An exposed β-strand poses two chemical problems for a binder: its backbone needs hydrogen-bond partners, and the greasy and charged side chains around it need compatible neighbours. The target here, a DUF1353 domain-containing protein, presents such a strand, flanked by tryptophans and acidic residues.

Target sequence: MTIVGSFDNDVGIIYDEALSKAKDKDLWHTDDTFTFFIGEVIDQKYVTVPKGFITDGATVPRLLWGIFPPWGVYGQAAVMHDYLCTTLALTRNGDNPVLRISQDEVDLIFEKAMKVLGTPWWKRKIMYWAVHLYHSL

The starting design is a 66-residue minibinder: MVLNLRVRLTPDGPYVEEASASGPPRSGAARRFLRFARFVLAGSREARRRNLRELLRLFRRARRAQ

The two are predicted to dock like this:
């Protein structure tokens, strides 16, 4: 029994000039909805990130920006992670479709998504522990 | 100046899909270019070259509009 992860489609991010100016930081929004699927087909869970979701790429702590760019090969996973941090929930098939999850579970899902996108193991571990430690403070 | 910048998040890294500017030019264009260049210095060598070319084209057009 193997946990399977997959994205249904890629996503683009559009620079939001007006909002970036208003907030004095670089802000982006998603150009489409995308879904990350987790688990076996029978017990599949997923998260759908809506079109128009605002993100600044803050998943990567600023201390690591010298080594890890905000939107590296793991970019879509980082956008998904930002969204999950706000909802703390997955969707599942069945009568009780909302599955609430902890921040720890969100960070583990982030690592899985990075693996699906081909992120090397050492980068995944560093990124995971960076976000996990940040959320524990 | 209003920037229209779209970046596709692919497993090969970011990919500048659209880059354009509208409106009058603003000071600080070089600083903005350097800030955005960080997004495009990831991924394969081919992807990095393409992304940088698109960003340079955007900022050269912004200078000419002055």

Every structure and outcome here is a computed view of the interface, not a laboratory measurement.

At the start, the binder's first strand pairs with the target's strand: binder L5, V7 and L9 make backbone hydrogen bonds to target Y15, I13 and V11, respectively. Between them, binder R6 and R8 reach the target's acidic side chains. The binder's first helix adds contacts through R32, R35, F36, R38 and F39. This design is the first baseline, and any design that outranks the baseline replaces it.

When introduced into this binder, L9N and P11L are predicted to impair binding severely. Binder L9 sits among target V11, I13, W71, G75 and Q76, while the binder's loop residue P11 only grazes target V73 and L117. The variant cannot be placed reliably on the target. A polar amide plausibly suits the leucine's largely nonpolar pocket poorly, although losing the proline may also matter.

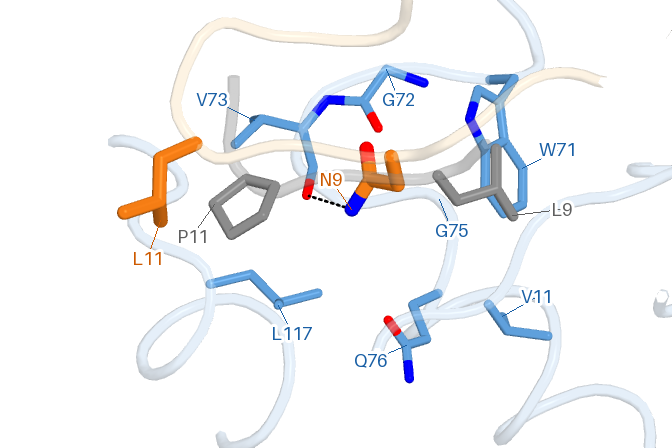
L9N and P11L near target V11, W71, V73 and L117, with old side chains in gray, new ones in orange and target residues in blue. Here and below, any dashes link polar atoms that lie close in one sampled model; some don't hold up in repeat predictions, and the text doesn't count them.

In the model, R6E with R38E appears to be neutral, so neither is kept. Binder position 6 loses its salt bridge to target D31 but still rests on target I14. In the first helix, position 38 trades target W65 for P70, which binder F39 stops touching. Tolerance of two charge reversals suggests that neither arginine is essential here.

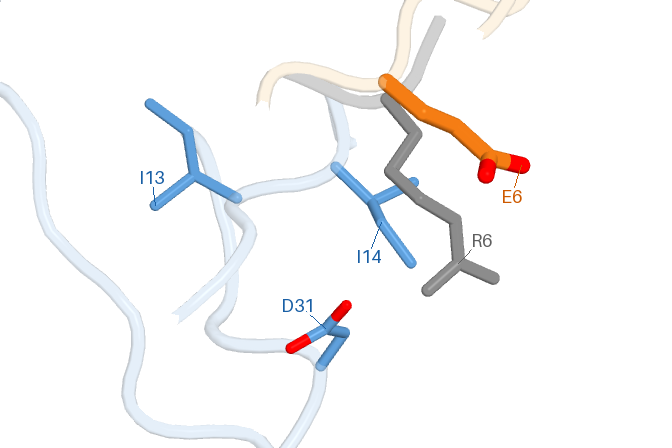
R6E beside target I13, I14 and D31.

With R6F and L9H, the binder is predicted to rank far below the baseline. No dependable binding geometry emerges, so the new contacts are unknown. Since position 6 has just tolerated a drastic change, suspicion falls on the polar histidine replacing the well-packed binder L9, though the phenylalanine may contribute.

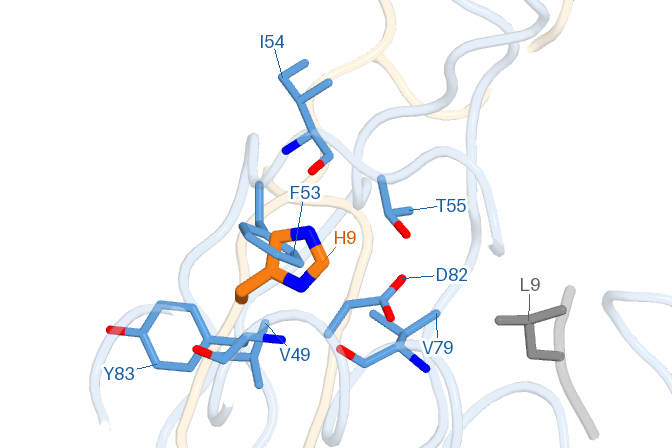
L9H, with the variant laid onto the earlier design's pose and target V49, F53, I54, V79 and Y83 drawn.

As a variant of the baseline, V7I with R63L is predicted to be a stronger binder. Binder I7 keeps the backbone hydrogen bond to target I13 and the contact with target W28, and now also packs against I13. Position 63, in the binder's second helix, has no steady contact before or after. Isoleucine's extra carbon, on a side chain that still favors a strand, is a plausible explanation, but the two substitutions are not tested apart. Both are carried forward.

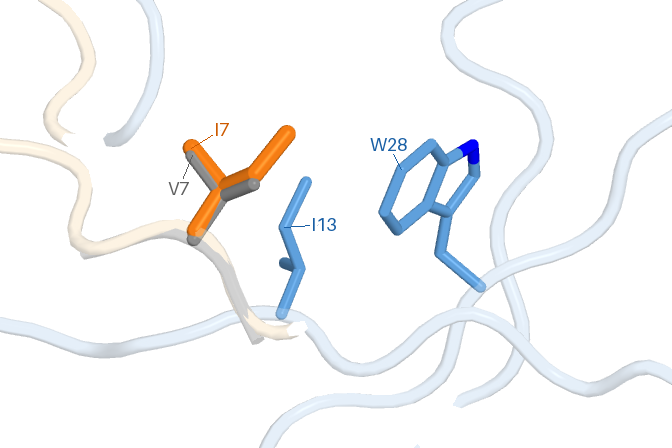
V7I beside target I13 and W28.

According to the prediction, R8I and R32H make the binder worse at holding the target. Binder R8 lies across target D10, V11 and G12 and forms salt bridges with target D10 and D31, whereas isoleucine only brushes that stretch. Binder H32 loses the arginine's bridge to target E17. Binder F36 and A42 also lose contacts, while P11 gains one with target L117. Removing positive partners from an acidic surface probably accounts for the decline.

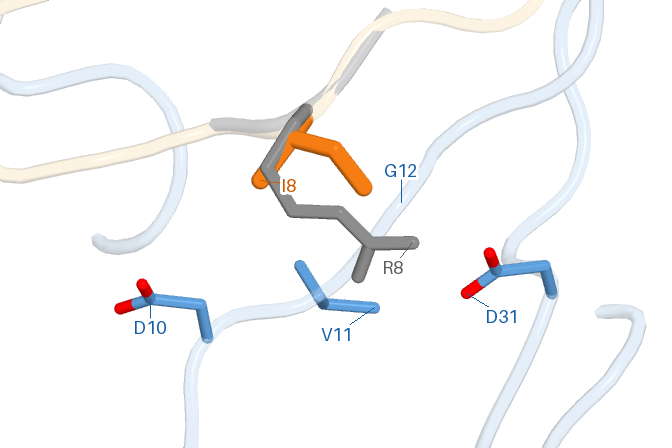
R8I beside target D10, V11, G12 and D31.

The G13W and R35F design is compared with the baseline, and its computed binding is judged far worse. Binder G13 lies in a loop skimming target G72 and V73, and binder R35 forms a salt bridge with target D26. The variant has no trustworthy placement. Tryptophan may crowd the loop or distort a turn that needs glycine, and phenylalanine cannot replace the charge pair.

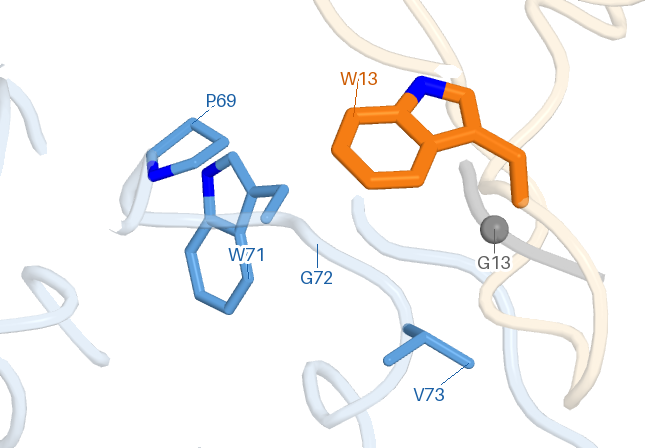
G13W near target P69, W71, G72 and V73.

Introducing D12S and R38M is expected to impair binding. Binder position 12 gives up a faint touch on target V73, and position 38 leaves target W65. Elsewhere, binder R35 and F39 stop packing against target D26, and binder A42 leaves target G72. The first helix seems to sit less snugly, though either substitution could be responsible.

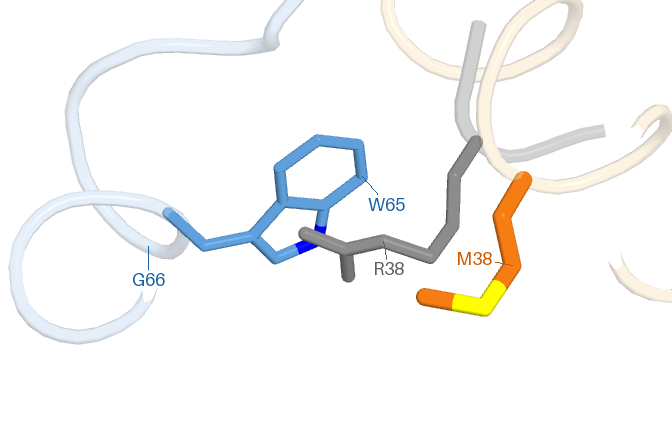
R38M near target W65 and G66.

In the model, I7Q with R32Y appears to compromise binding severely. Binder I7 normally nestles against target I13 and W28, and binder R32 pairs with target E17. The variant's position on the target is uncertain. Glutamine brings a polar group to a hydrophobic patch in the middle of the paired strand, a likely cost on top of the lost charge at position 32.

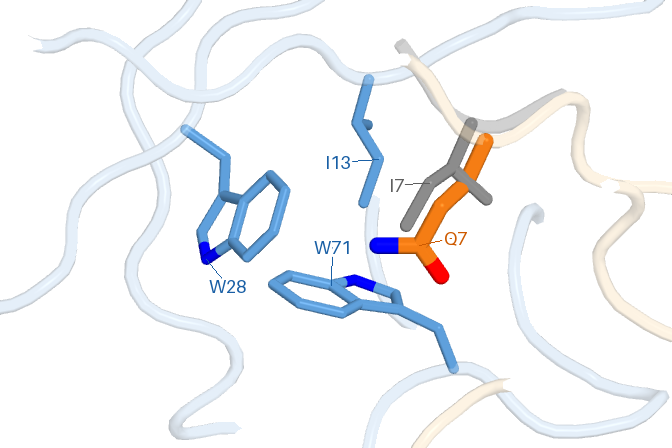
I7Q beside target I13, W28 and W71.

With R6F and R8Q, the binder's predicted rank is far below the baseline, and no reliable complex forms. These substitutions remove both binder arginines that pair with target D31, along with the bridge to target D10. The earlier tolerance of R6E points toward R8 as the larger loss, but an aromatic ring at position 6 may carry its own penalty.

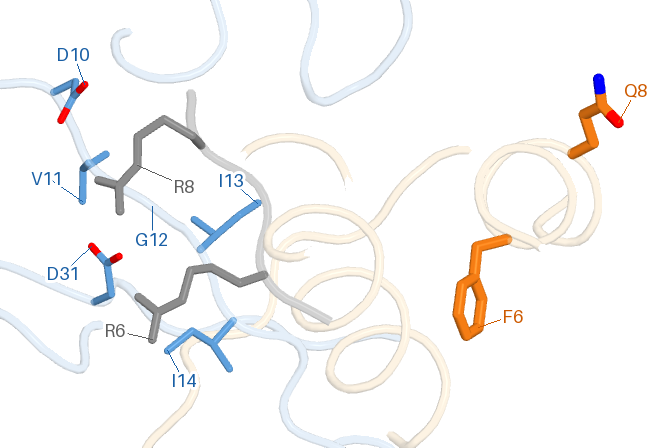
R8Q and R6F, with the variant laid onto the earlier design's pose, and target D10, G12, I14 and D31.

As a variant of the baseline, V2G with R26D is modelled as an equally effective binder, and the baseline stays. Binder position 2 only grazes target E17 with either residue. Binder R26 sits near the like charge of target K21, and aspartate removes that pairing without making a steady contact. Binder L3 gains packing on target E17 and binder F39 on target W65, with no net benefit.

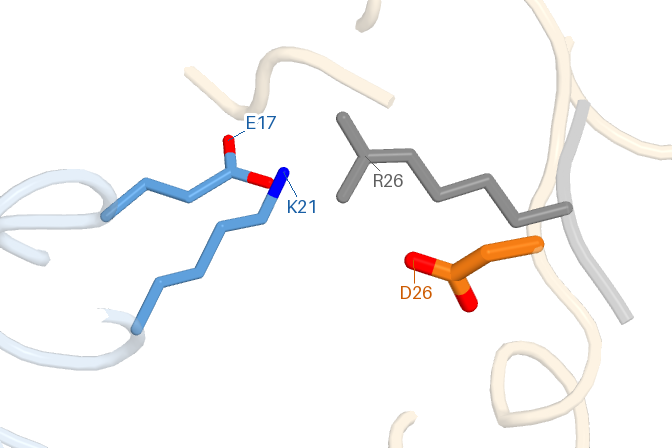
R26D near target E17 and K21.

According to the prediction, L3R and R32F leave the binder worse at holding the target. Binder R3 gains a salt bridge to target E17, while binder F32 loses one to the same residue and makes no steady contact. Binder R8 also slips off target G12, and binder F39 off target D26 and P70. A new salt bridge need not be a gain when it merely replaces another and packing erodes around it.

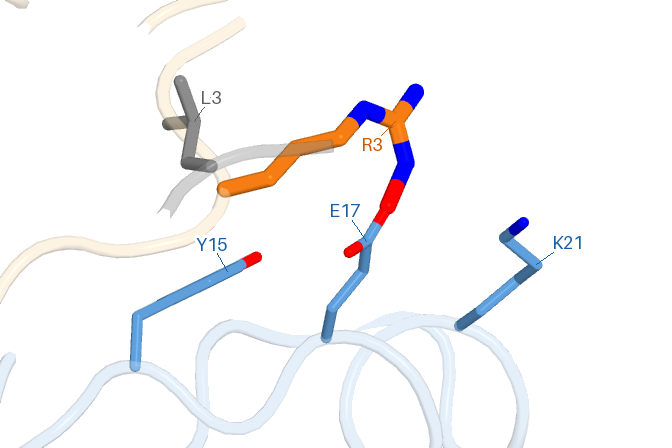
L3R beside target Y15, E17 and K21.

Set against the baseline, the R8Q and G43W design is judged far worse in computed binding. It has no credible docked arrangement. Glutamine cannot reproduce the ionic pairing of binder R8 with target D10 and D31, and tryptophan adds bulk where binder G43 just reaches target V73. Each design so far that replaces R8 has declined, though always alongside a second substitution.

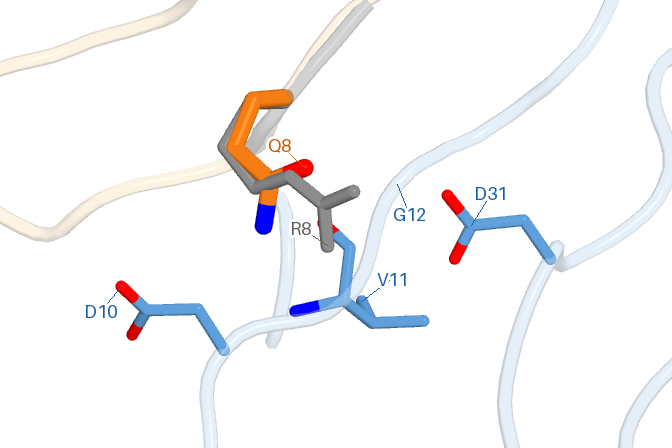
R8Q beside target D10, V11, G12 and D31.

When introduced together, L9G and G13E are predicted to impair binding greatly, again leaving the binder's placement unresolved. Glycine at binder position 9 removes the side chain that fills the space between target V11, I13 and W71, and it favors a strand poorly. Glutamate at binder position 13 may also disturb the loop. With the asparagine and histidine designs, this suggests that position 9 needs nonpolar bulk.

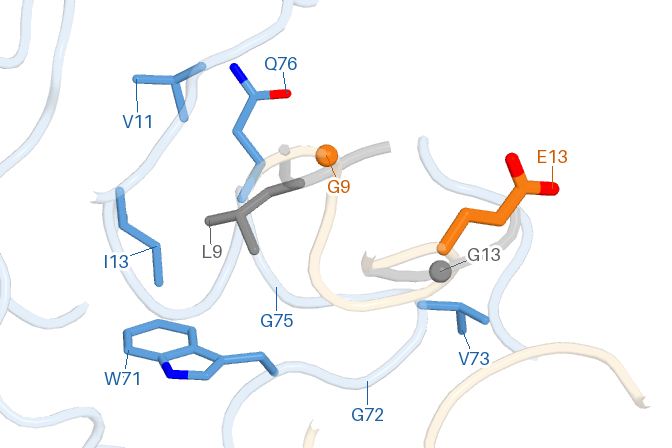
L9G and G13E, with the variant laid onto the earlier design's pose, and target V11, I13, W71, V73 and Q76.

In the model, L5F with F39R appears to boost binding greatly, and both substitutions enter the baseline. Binder F5 keeps the backbone hydrogen bond to target Y15 and the packing on target W28, now ring against ring. Binder F39 had touched target D26, W28, P70 and W71, but R39 makes no steady contact, and binder R32 and R35 lose their salt bridges. Meanwhile, binder I7 gains target W71, binder T10 gains target D10, and binder P11 gains target L117.

The interface has reorganized, with the binder's second helix engaging in place of the first. Its L56 meets target W28, F59 meets target Y15, R60 bridges to target D26, and the previously idle L63 lies against target Y15 and E17. The ring at position 5 may fit W28 better, or the arginine may release the first helix, and this design cannot separate the two effects.

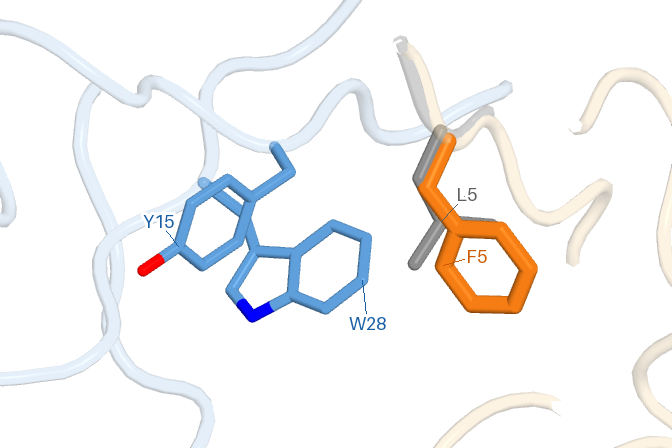
L5F beside target Y15 and W28.

With R6V and L52S, the binder is expected to rank below the new baseline. Binder V6 still rests on target I14 but cannot bridge to target D31. Binder S52 loses a slight touch on target W71, and binder L63 comes off target E17. Because losing the same bridge was tolerated with R6E, serine may be unsettling the second helix, although the bridge could matter more in this arrangement.

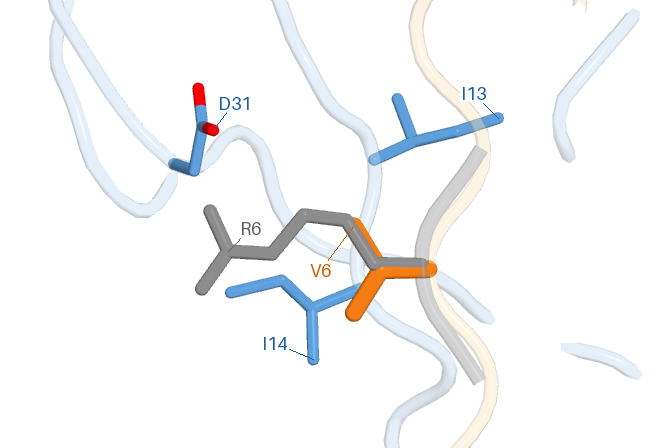
R6V beside target I13, I14 and D31.

As a variant of the baseline, L3F with I7V is predicted to bind about equally well, so neither is adopted. Binder position 3 hydrogen-bonds to target E17 through its backbone with either side chain. Binder V7 keeps target I13 and W28 but no longer reaches W71. Valine seems adequate in this setting, which cautions against crediting the earlier gain to isoleucine alone.

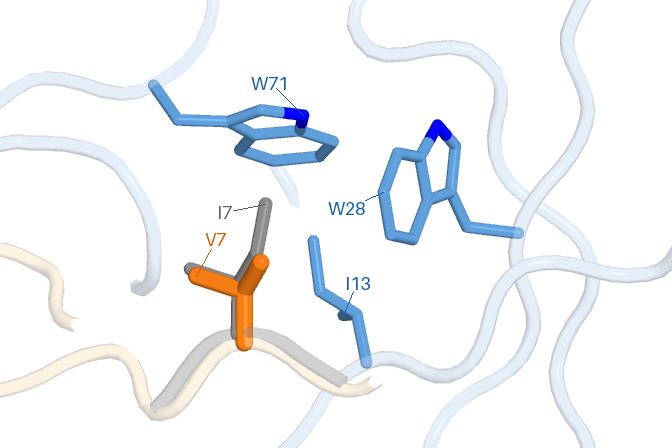
I7V beside target I13, W28 and W71.

The best design overall carries L5F, V7I, F39R and R63L. It is predicted to bind far better than the starting design, and its interface is modelled with confidence.

Final sequence: MVLNFRIRLTPDGPYVEEASASGPPRSGAARRFLRFARRVLAGSREARRRNLRELLRLFRRALRAQ

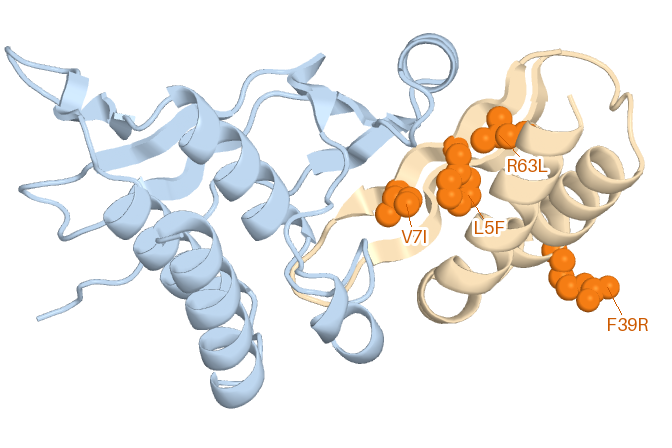
The whole final complex, with the target in pale blue, the binder in pale orange and the side chains that differ from the start as orange spheres.

For this target, the predictions favor a binder strand that pairs with the backbone of target V11, I13 and Y15 and offers hydrophobic side chains along one face. That means leucine at binder position 9, isoleucine or valine at 7 and, in the best design, phenylalanine at 5 against target W28. On the other face, they favor arginine at binder position 8 for target D10 and D31, while position 6 seems less strict. Beside the strand, the preferred arrangement has arginine at binder position 39 and uses the second helix, with nonpolar L56, F59 and L63 covering target W28 and Y15, and binder R60 pairing with target D26.

The predictions disfavor polar residues at binder positions 7 and 9, glycine at 9, loss of the charge at 8, and large side chains in place of the loop glycines at 13 and 43. All of these preferences are inferred from substitutions made in pairs, so those that recur across designs, at positions 8 and 9 especially, deserve the most weight.